Target, a fumarylacetoacetase-like C-terminal domain-containing protein from Bacillaceae: MNVQLRLAGVRGMIEAEAAPQSGTVRWHGRMHRMEELEWAAPVGGAMYGVAWNDRLEWERCFERMHQPPYRKPPEGPVLYMKPANTINAHRRPVFLPPGVNELRAVPALGLVIGRTAARVQPGRALDYVDGYTIVNDFSIPHEQRYRPAVKEQARDGFAPVGPWIVPKREAPPLSALSVRVYVNGLLVQQAGAGRFRRPVEQWLADVTDFMTLYPGDVLFFGWPADAPLAAAGDVVRVEIEGVGVLENRLAREEGGEER

Starting binder, a nanobody (VHH): EVQLQESGGGLVQAGGSLRLSCAASGSISSFSGAGWYRQAPGKQREVVAVINNEDFMYYVDSVKGRFTISRDNAKNTVYLQMNSLKPEDTAVYYCNVRYRRRYKSVEWGKGTLVTVSS

Predicted starting complex, target first:
Amino acid sequence: MNVQLRLAGVRGMIEAEAAPQSGTVRWHGRMHRMEELEWAAPVGGAMYGVAWNDRLEWERCFERMHQPPYRKPPEGPVLYMKPANTINAHRRPVFLPPGVNELRAVPALGLVIGRTAARVQPGRALDYVDGYTIVNDFSIPHEQRYRPAVKEQARDGFAPVGPWIVPKREAPPLSALSVRVYVNGLLVQQAGAGRFRRPVEQWLADVTDFMTLYPGDVLFFGWPADAPLAAAGDVVRVEIEGVGVLENRLAREEGGEER
Amino acid sequence: EVQLQESGGGLVQAGGSLRLSCAASGSISSFSGAGWYRQAPGKQREVVAVINNEDFMYYVDSVKGRFTISRDNAKNTVYLQMNSLKPEDTAVYYCNVRYRRRYKSVEWGKGTLVTVSS
């Protein structure tokens, strides 16, 4: 399948033919093994996550949403940001800060914006999307009551994105997407687009009703229910069928200790 | 809180074998999984082998065919059989057990040193 990728130390986006089953990519007539490449994130724009789109998460938290301080479930989009310092790449380490023993790894589908998108209609939403990628949304485990958890979510490298961008024509229908998460080669989470409370096209319309998205921005949709915790030494792999495989090793910051 | 105690480490010649044991203070059948990790001097801790509660197993490529993870639920013990040992296998070996909790999923042992001489 044809993909757009970036490599560390290589200027610009590479158009390549990927063969994920054989672990290879080809460009300029040369075959490369994916495991031998130094990957860079294929995106560099703003990263927005859509909260409360996971039906299983919604159902498990429904009673709490009727309690103080909220009294009722949110009716419109709830967004959060992963700032630029969080952007990370396929097969790069994710570092646990000092005193942190585990991170939560939330798999997500990323929509890569290709054209300035404002007040888009749902039926035309994908016209503004260049393609799809994978986001692994790492955070320090926390019990936040709908407050921004910046210290837990916005650490350096906590939003791996990749491995590449699949053009929307090369991807399966979004309604058929499935995600599998492995920790150390063992399946720990399985989900799909059937768990989304709204189609991603509807979310793009809803978000652009009040804000503009620009080329290179990513709007991503996670599956937080049953998302795994991982510790230093673990390898976390997110597979989205027809999109790719995003993998990261968890490690400790130099001089850091488990607490 | 579960307590884990590794044993079976030591000095061994290259090509030799060791069997590591990890005894748990609680029932290991109640956890979602168990594993062995290692940390060589100056290196990051890395996964070696893991086993889940359905007996699916994973091994890092460098140990496939040489190491075998197993568990004995009756003895609440996880094992690592290490065969065809190489000097690069020298490390402190840690066991862990894994469970599903909101904020903590893993308990670690204190480690046992394995030294493989050439």

The site is mostly strands and loops. The binder's framework residues Tyr37, Gln44, Arg45 and Val47 meet the target around Asn184, Ala232 to Asp234, Ala251, Arg252 and Glu258. CDR2 covers target Asn184 to Leu186, while CDR3 reaches target Asp234, Glu102, Arg104, Leu229 and the Pro141 to Glu143 loop. Numbering is sequential along each chain, with no antibody scheme. All structures and binding effects here are computed, not measured in a lab.

Trial 1 makes two substitutions in the binder, Ile51→Thr in CDR2 and Arg101→Ser in CDR3. Ile51 has no lasting contact with the target, and Arg101 only grazes target Leu229. Following these substitutions, the binder is predicted to bind far more weakly. It can no longer be placed reliably on the target, a loss that such sparse contacts don't explain.

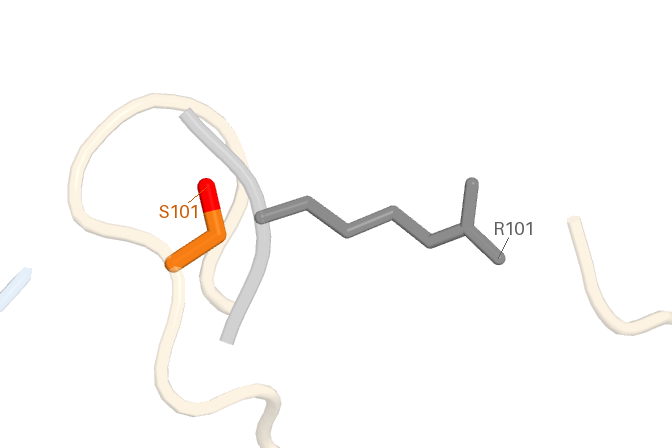
Binder Arg101→Ser, with no target residue near enough to draw; close-ups show the old side chain in gray, the new one in orange and target residues in blue. Each close-up shows one of several predicted models, with close polar atoms joined by dashes; the text goes by what most predictions agree on, which may be fewer bonds.

Trial 2 goes back to the start for Phe56→Trp in CDR2 and Arg98→His in CDR3. Phe56 brushes target Leu186, and Arg98 forms a salt bridge with target Asp234. The pair severely compromises predicted affinity, and no dependable binding mode emerges. Histidine is shorter than arginine and mostly neutral, so a broken salt bridge is a plausible cause, though the bulkier tryptophan may contribute.

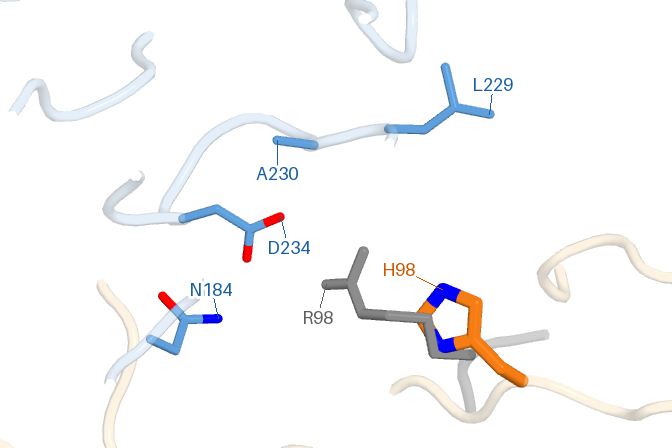
Binder Arg98→His, with the variant laid onto the earlier pose beside target Asn184, Leu229, Ala230 and Asp234.

Trial 3 combines Met57→Ile in CDR2 with Tyr103→Ala in CDR3. Met57 lightly touches target Leu186, while Tyr103 lies against target Pro141, His142 and Glu143 and hydrogen-bonds to that glutamate. The change seems to hurt predicted binding badly. Ile57 has no stable contact, and Ala103 just reaches target Glu102. Binder Phe56 takes over from Tyr58 against target Leu186, and binder Arg45 loses its hydrogen bond to the backbone of target Ala232. A methyl group probably cannot cover the loop as the ring does.

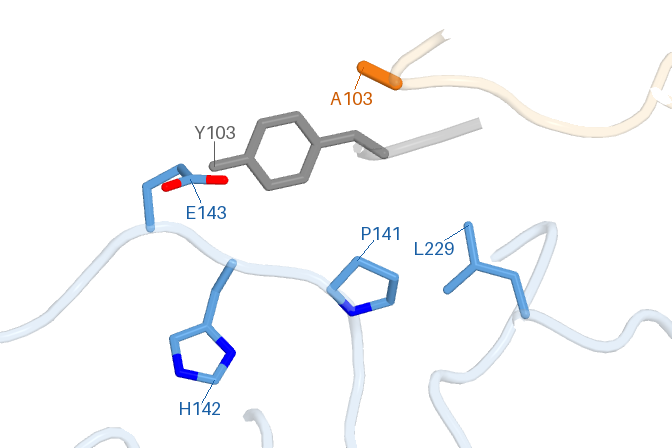
Binder Tyr103→Ala beside target Pro141, His142, Glu143 and Leu229.

Trial 4, again from the start, makes Phe56→Met and Tyr103→Phe, replacing the ring that skims target Leu186 and the ring on the target's Pro141 loop. The binder is now predicted to bind more strongly, so this becomes the running best and both substitutions carry forward. Met56 remains a marginal contact, and Phe103 keeps the loop packing without the hydrogen bond. Binder Asn52 now rests on target Leu186, and binder Arg102 gains a salt bridge with target Glu143. Removing the hydroxyl may free that glutamate for the arginine, but neither substitution is tested alone.

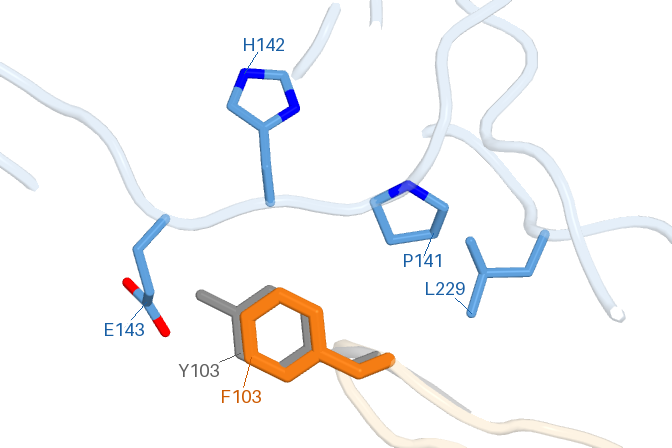
Binder Tyr103→Phe beside target Pro141, His142, Glu143 and Leu229.

Trial 5 adds Val50→Leu in CDR2 and Ser105→Gly in CDR3. Val50 sits against target Asn184 and Leu186. Ser105 hydrogen-bonds to target Glu102 through both backbone and side chain, and contacts target Leu229. These substitutions sharply reduce predicted affinity, leaving the binder without a convincing placement. Leucine may crowd its spot, while glycine gives up a hydroxyl and could loosen CDR3.

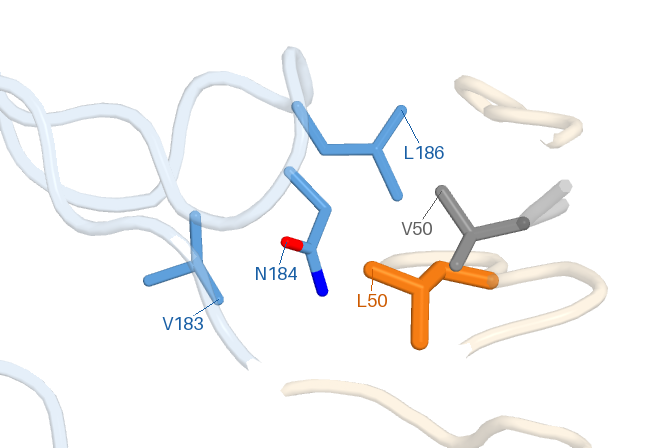
Binder Val50→Leu near target Val183, Asn184 and Leu186.

Trial 6 tries Tyr58→Ile in CDR2 and Val106→Ile in CDR3. Tyr58 covers target Asn184, Gly185 and Leu186, and Val106 meets target Glu102 with packing and a backbone hydrogen bond. In the prediction, the change seems to hurt a great deal. The binder shifts, putting Ile58 on target Leu187 to Gln190 and Ile106 on target Asn184 and Leu186. Binder Arg102 loses its bonds to target Arg104 and Glu143. The new contacts probably reflect a poor fit in the original position, which either isoleucine could cause.

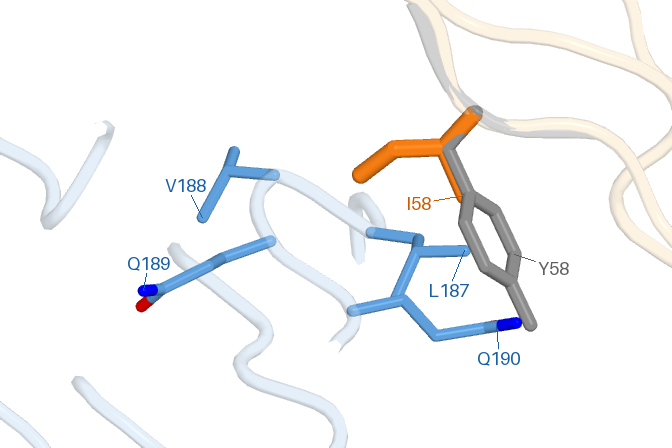
Binder Tyr58→Ile, with the old binder laid onto the new pose beside target Leu187, Val188, Gln189 and Gln190.

Trial 7 makes Arg101→Val and Arg102→Gln. Arg101 skims target Leu229. Arg102 has the salt bridge with target Glu143 and a backbone hydrogen bond to target Arg104, and lies near the like charge of target Arg64. Following these substitutions, binding is expected to be much weaker. Val101 has no persistent contact, Gln102 only brushes target Leu229, and binder Asn52 and Ser105 lose their packing. Losing the arginine's bonds may outweigh any relief from repulsion.

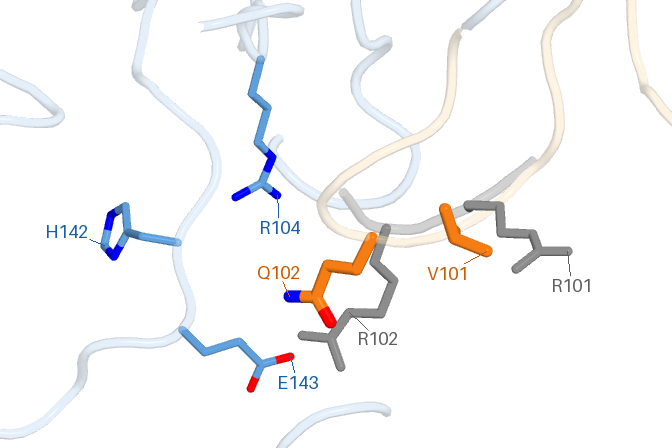
Binder Arg102→Gln and Arg101→Val with target Arg104, His142 and Glu143.

Trial 8 pairs Val50→Trp with Met56→Val. Val50 rests on target Asn184 and Leu186, while Met56 hardly reaches that leucine. The pair greatly compromises computed affinity, and the resulting complex is too uncertain to read contacts from. As with leucine, I suspect too much bulk at binder position 50, although Val56 cannot be ruled out.

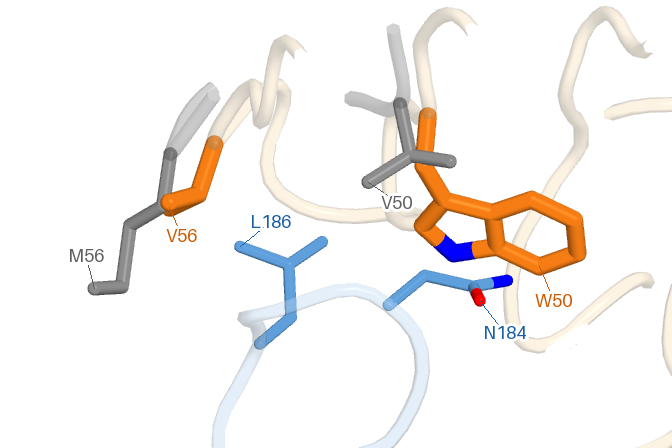
Binder Val50→Trp and Met56→Val with target Asn184 and Leu186.

Trial 9 makes Tyr58→Ser and Arg101→Gln, replacing the ring over target Asn184 to Leu186 and a glancing contact with target Leu229. The change seems to hurt modelled binding. Ser58 hydrogen-bonds to the backbone of target Asn184 and still contacts Gly185 and Leu186, while Gln101 stays peripheral. Binder Asn52 and Ser105 lose packing, and binder Lys104 comes near the like charge of target Arg259. The new hydrogen bond may only partly make up for the missing ring.

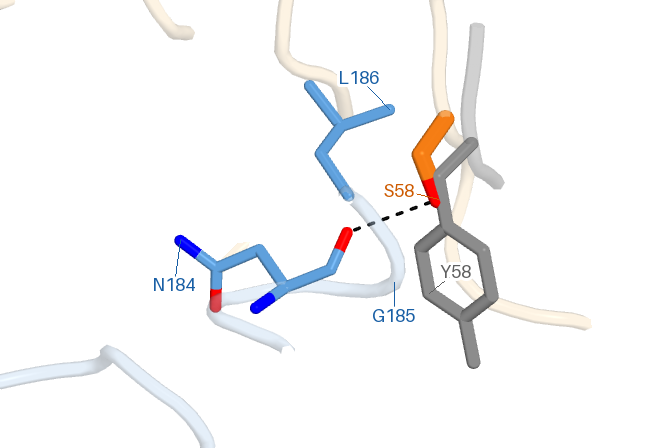
Binder Tyr58→Ser beside target Asn184, Gly185 and Leu186.

Trial 10 combines Arg98→Lys and Arg102→Leu. These arginines form salt bridges with target Asp234 and Glu143, respectively. With both replaced, the binder is predicted to bind far more weakly and finds no well-defined position. Leucine cannot form a salt bridge, and lysine keeps the charge but lacks arginine's flat, forked hydrogen-bonding group. Either difference could be responsible.

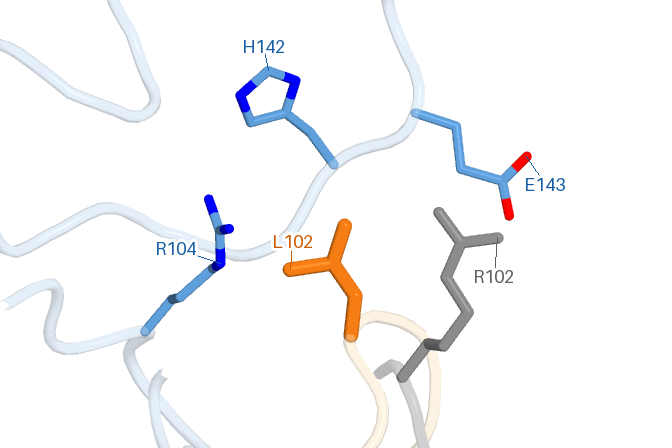
Binder Arg102→Leu with target Arg104, His142 and Glu143.

Trial 11 tries Asn52→Arg in CDR2 with Phe103→Ile. Asn52 leans on target Leu186, and Phe103 covers target Pro141 to Glu143. The substitutions cut predicted affinity steeply, and no trustworthy pose results. A long, charged arginine may fit poorly beside the leucine, and branched isoleucine lacks a flat face to lay on the loop.

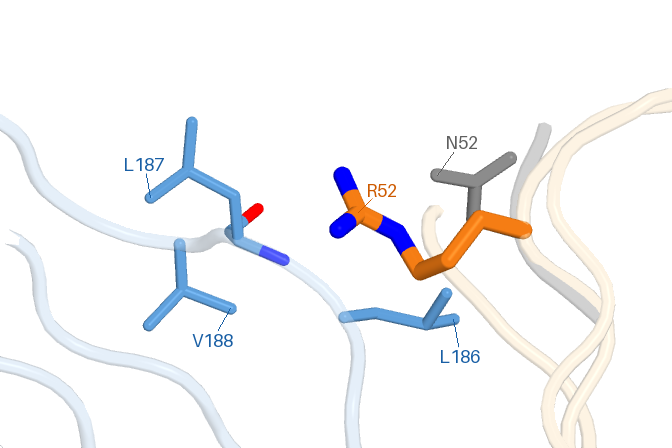
Binder Asn52→Arg, with the variant laid onto the earlier pose beside target Leu186, Leu187 and Val188.

Trial 12 makes Val50→Thr and Tyr58→Phe. Both old residues contact target Asn184 and Leu186, and the tyrosine also covers Gly185 between them. The change seems to do serious harm to predicted binding. Phe58 keeps the ring's contacts, while Thr50 keeps target Asn184 but loses Leu186. That small difference hardly explains so large a drop. Burying a polar group at position 50 or removing the hydroxyl at 58 might be costly.

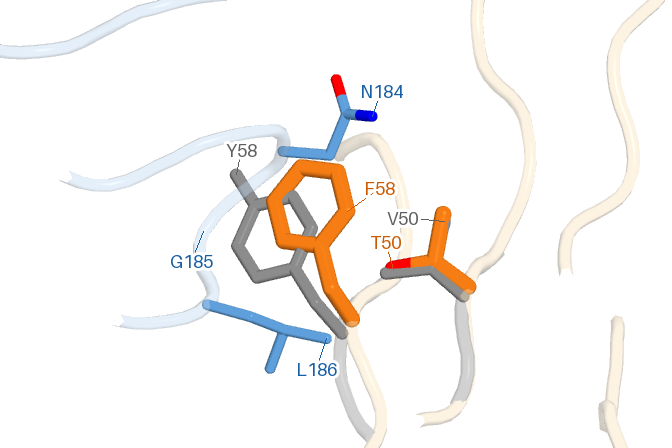
Binder Tyr58→Phe and Val50→Thr with target Asn184, Gly185 and Leu186.

Trial 13 pairs Arg98→Thr with Phe103→Glu, changing the partner of target Asp234 and the ring on the target's Pro141 loop. Following these substitutions, computed binding is much weaker, with no reliable placement. Threonine cannot replace the salt bridge, and glutamate would bring negative charge near target Glu143, so both are plausible causes.

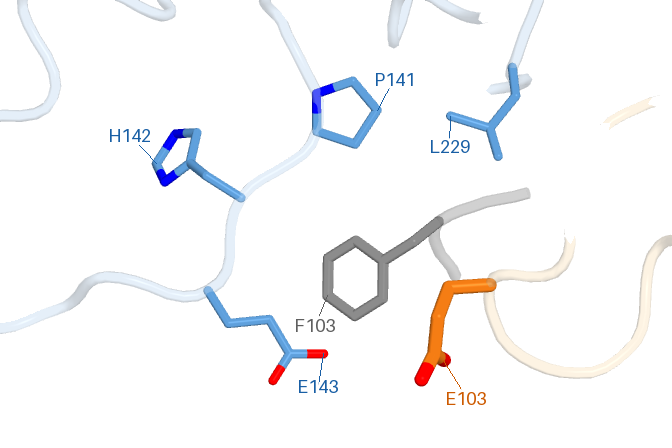
Binder Phe103→Glu beside target Pro141, His142, Glu143 and Leu229.

Trial 14 makes Arg102→Lys and Phe103→Thr. Arg102 bonds to target Arg104 and Glu143, and Phe103 spans target Pro141 to Glu143. The pair compromises predicted affinity. Lys102 loses both bonds yet stays near the positive charge of target Arg64, and Thr103 contacts only target Pro141. This suggests that a positive charge and a small side chain are incomplete substitutes for the arginine and the ring.

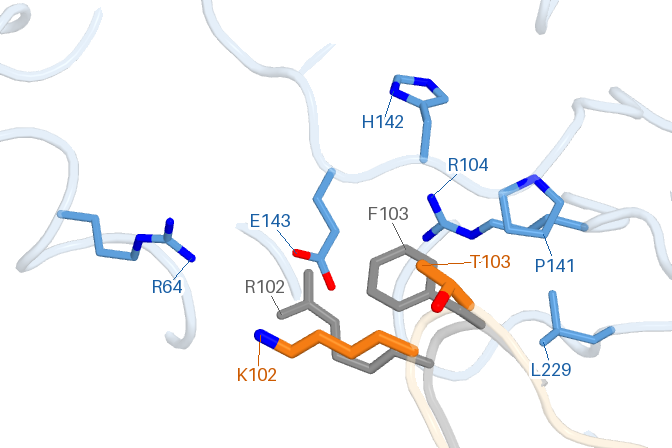
Binder Phe103→Thr and Arg102→Lys with target Arg64, Arg104, Pro141, His142, Glu143 and Leu229.

Trial 15 combines Val50→Ala and Val106→Thr. Val50 lies against target Asn184 and Leu186, and Val106 rests on target Glu102 with a backbone hydrogen bond to it. The change seems to help predicted binding, and both substitutions join the running best. Thr106 keeps the backbone bond and adds a side-chain hydrogen bond to target Glu102. Ala50 only grazes the valine's old partners, and binder Asn52 loses its packing against target Leu186. Threonine offers a hydroxyl in a valine-like shape, which likely suits the carboxylate, though the smaller alanine may also ease the fit.

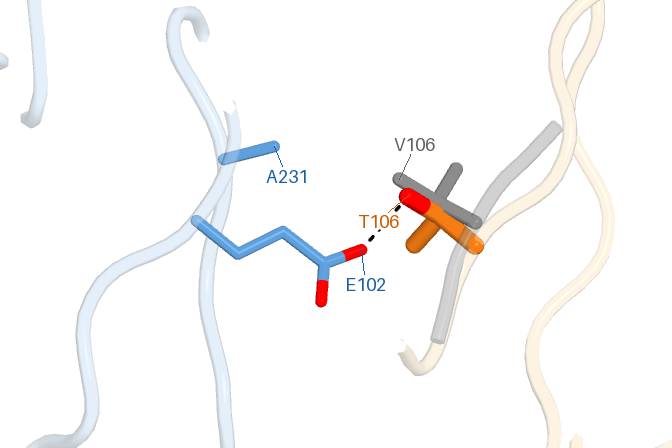
Binder Val106→Thr beside target Glu102 and Ala231.

Trial 16 adds Met57→Thr and Arg98→Tyr to this new running best. Met57 brushes target Leu186, and Arg98 pairs with target Asp234. After these substitutions, the binder is predicted to bind far more weakly. It adopts a different pose, with Tyr98 against target Val188 and Thr57 making no consistent contact. This fits the idea that the salt bridge helps position the binder, although Arg98 is never changed alone.

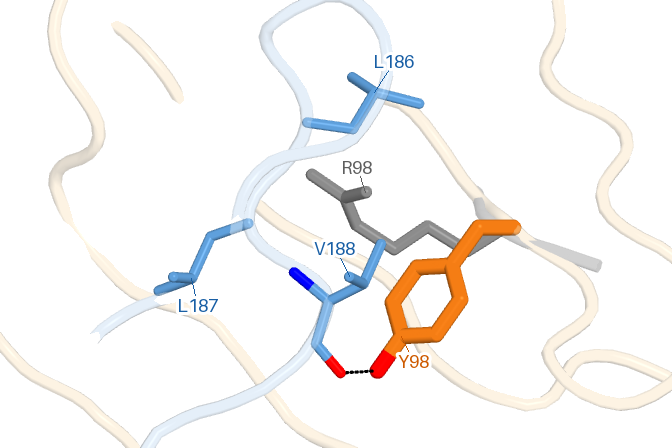
Binder Arg98→Tyr, with the old binder laid onto the new pose beside target Leu186, Leu187 and Val188.

The best design overall comes from trial 15 and carries Val50→Ala, Phe56→Met, Tyr103→Phe and Val106→Thr. It is predicted to bind far better than the start, with a confidently modelled interface.

Its sequence: EVQLQESGGGLVQAGGSLRLSCAASGSISSFSGAGWYRQAPGKQREVVAAINNEDMMYYVDSVKGRFTISRDNAKNTVYLQMNSLKPEDTAVYYCNVRYRRRFKSTEWGKGTLVTVSS

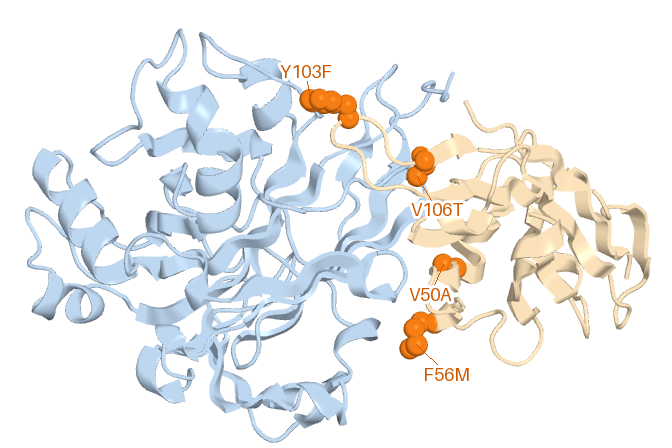
The whole final complex, with the target in pale blue, the binder in pale orange and the side chains that differ from the start as orange spheres.

For this target, the predictions favor a CDR3 with Arg98 facing target Asp234, an aromatic ring at 103 (phenylalanine in the best design) on target Pro141 to Glu143, and the small hydroxyl residues Ser105 and Thr106 bonding to target Glu102. They also favor keeping binder Arg102, though the reason is uncertain: in the best design it lies near target Arg64 and Arg104 and no longer shows its salt bridge. In CDR2 they favor Tyr58 over target Asn184 to Leu186 and a small nonpolar residue at 50. The binder's framework residues Tyr37, Gln44, Arg45 and Val47 supply further packing, hydrogen bonds and a salt bridge, but no trial tests them.

The predictions argue against bulk or polarity at binder position 50, nonaromatic residues at 103, glycine at 105, and replacing Tyr58, Arg98 or Arg102 even with close relatives. Because every trial changes two residues at once, each of these preferences is an inference from paired substitutions.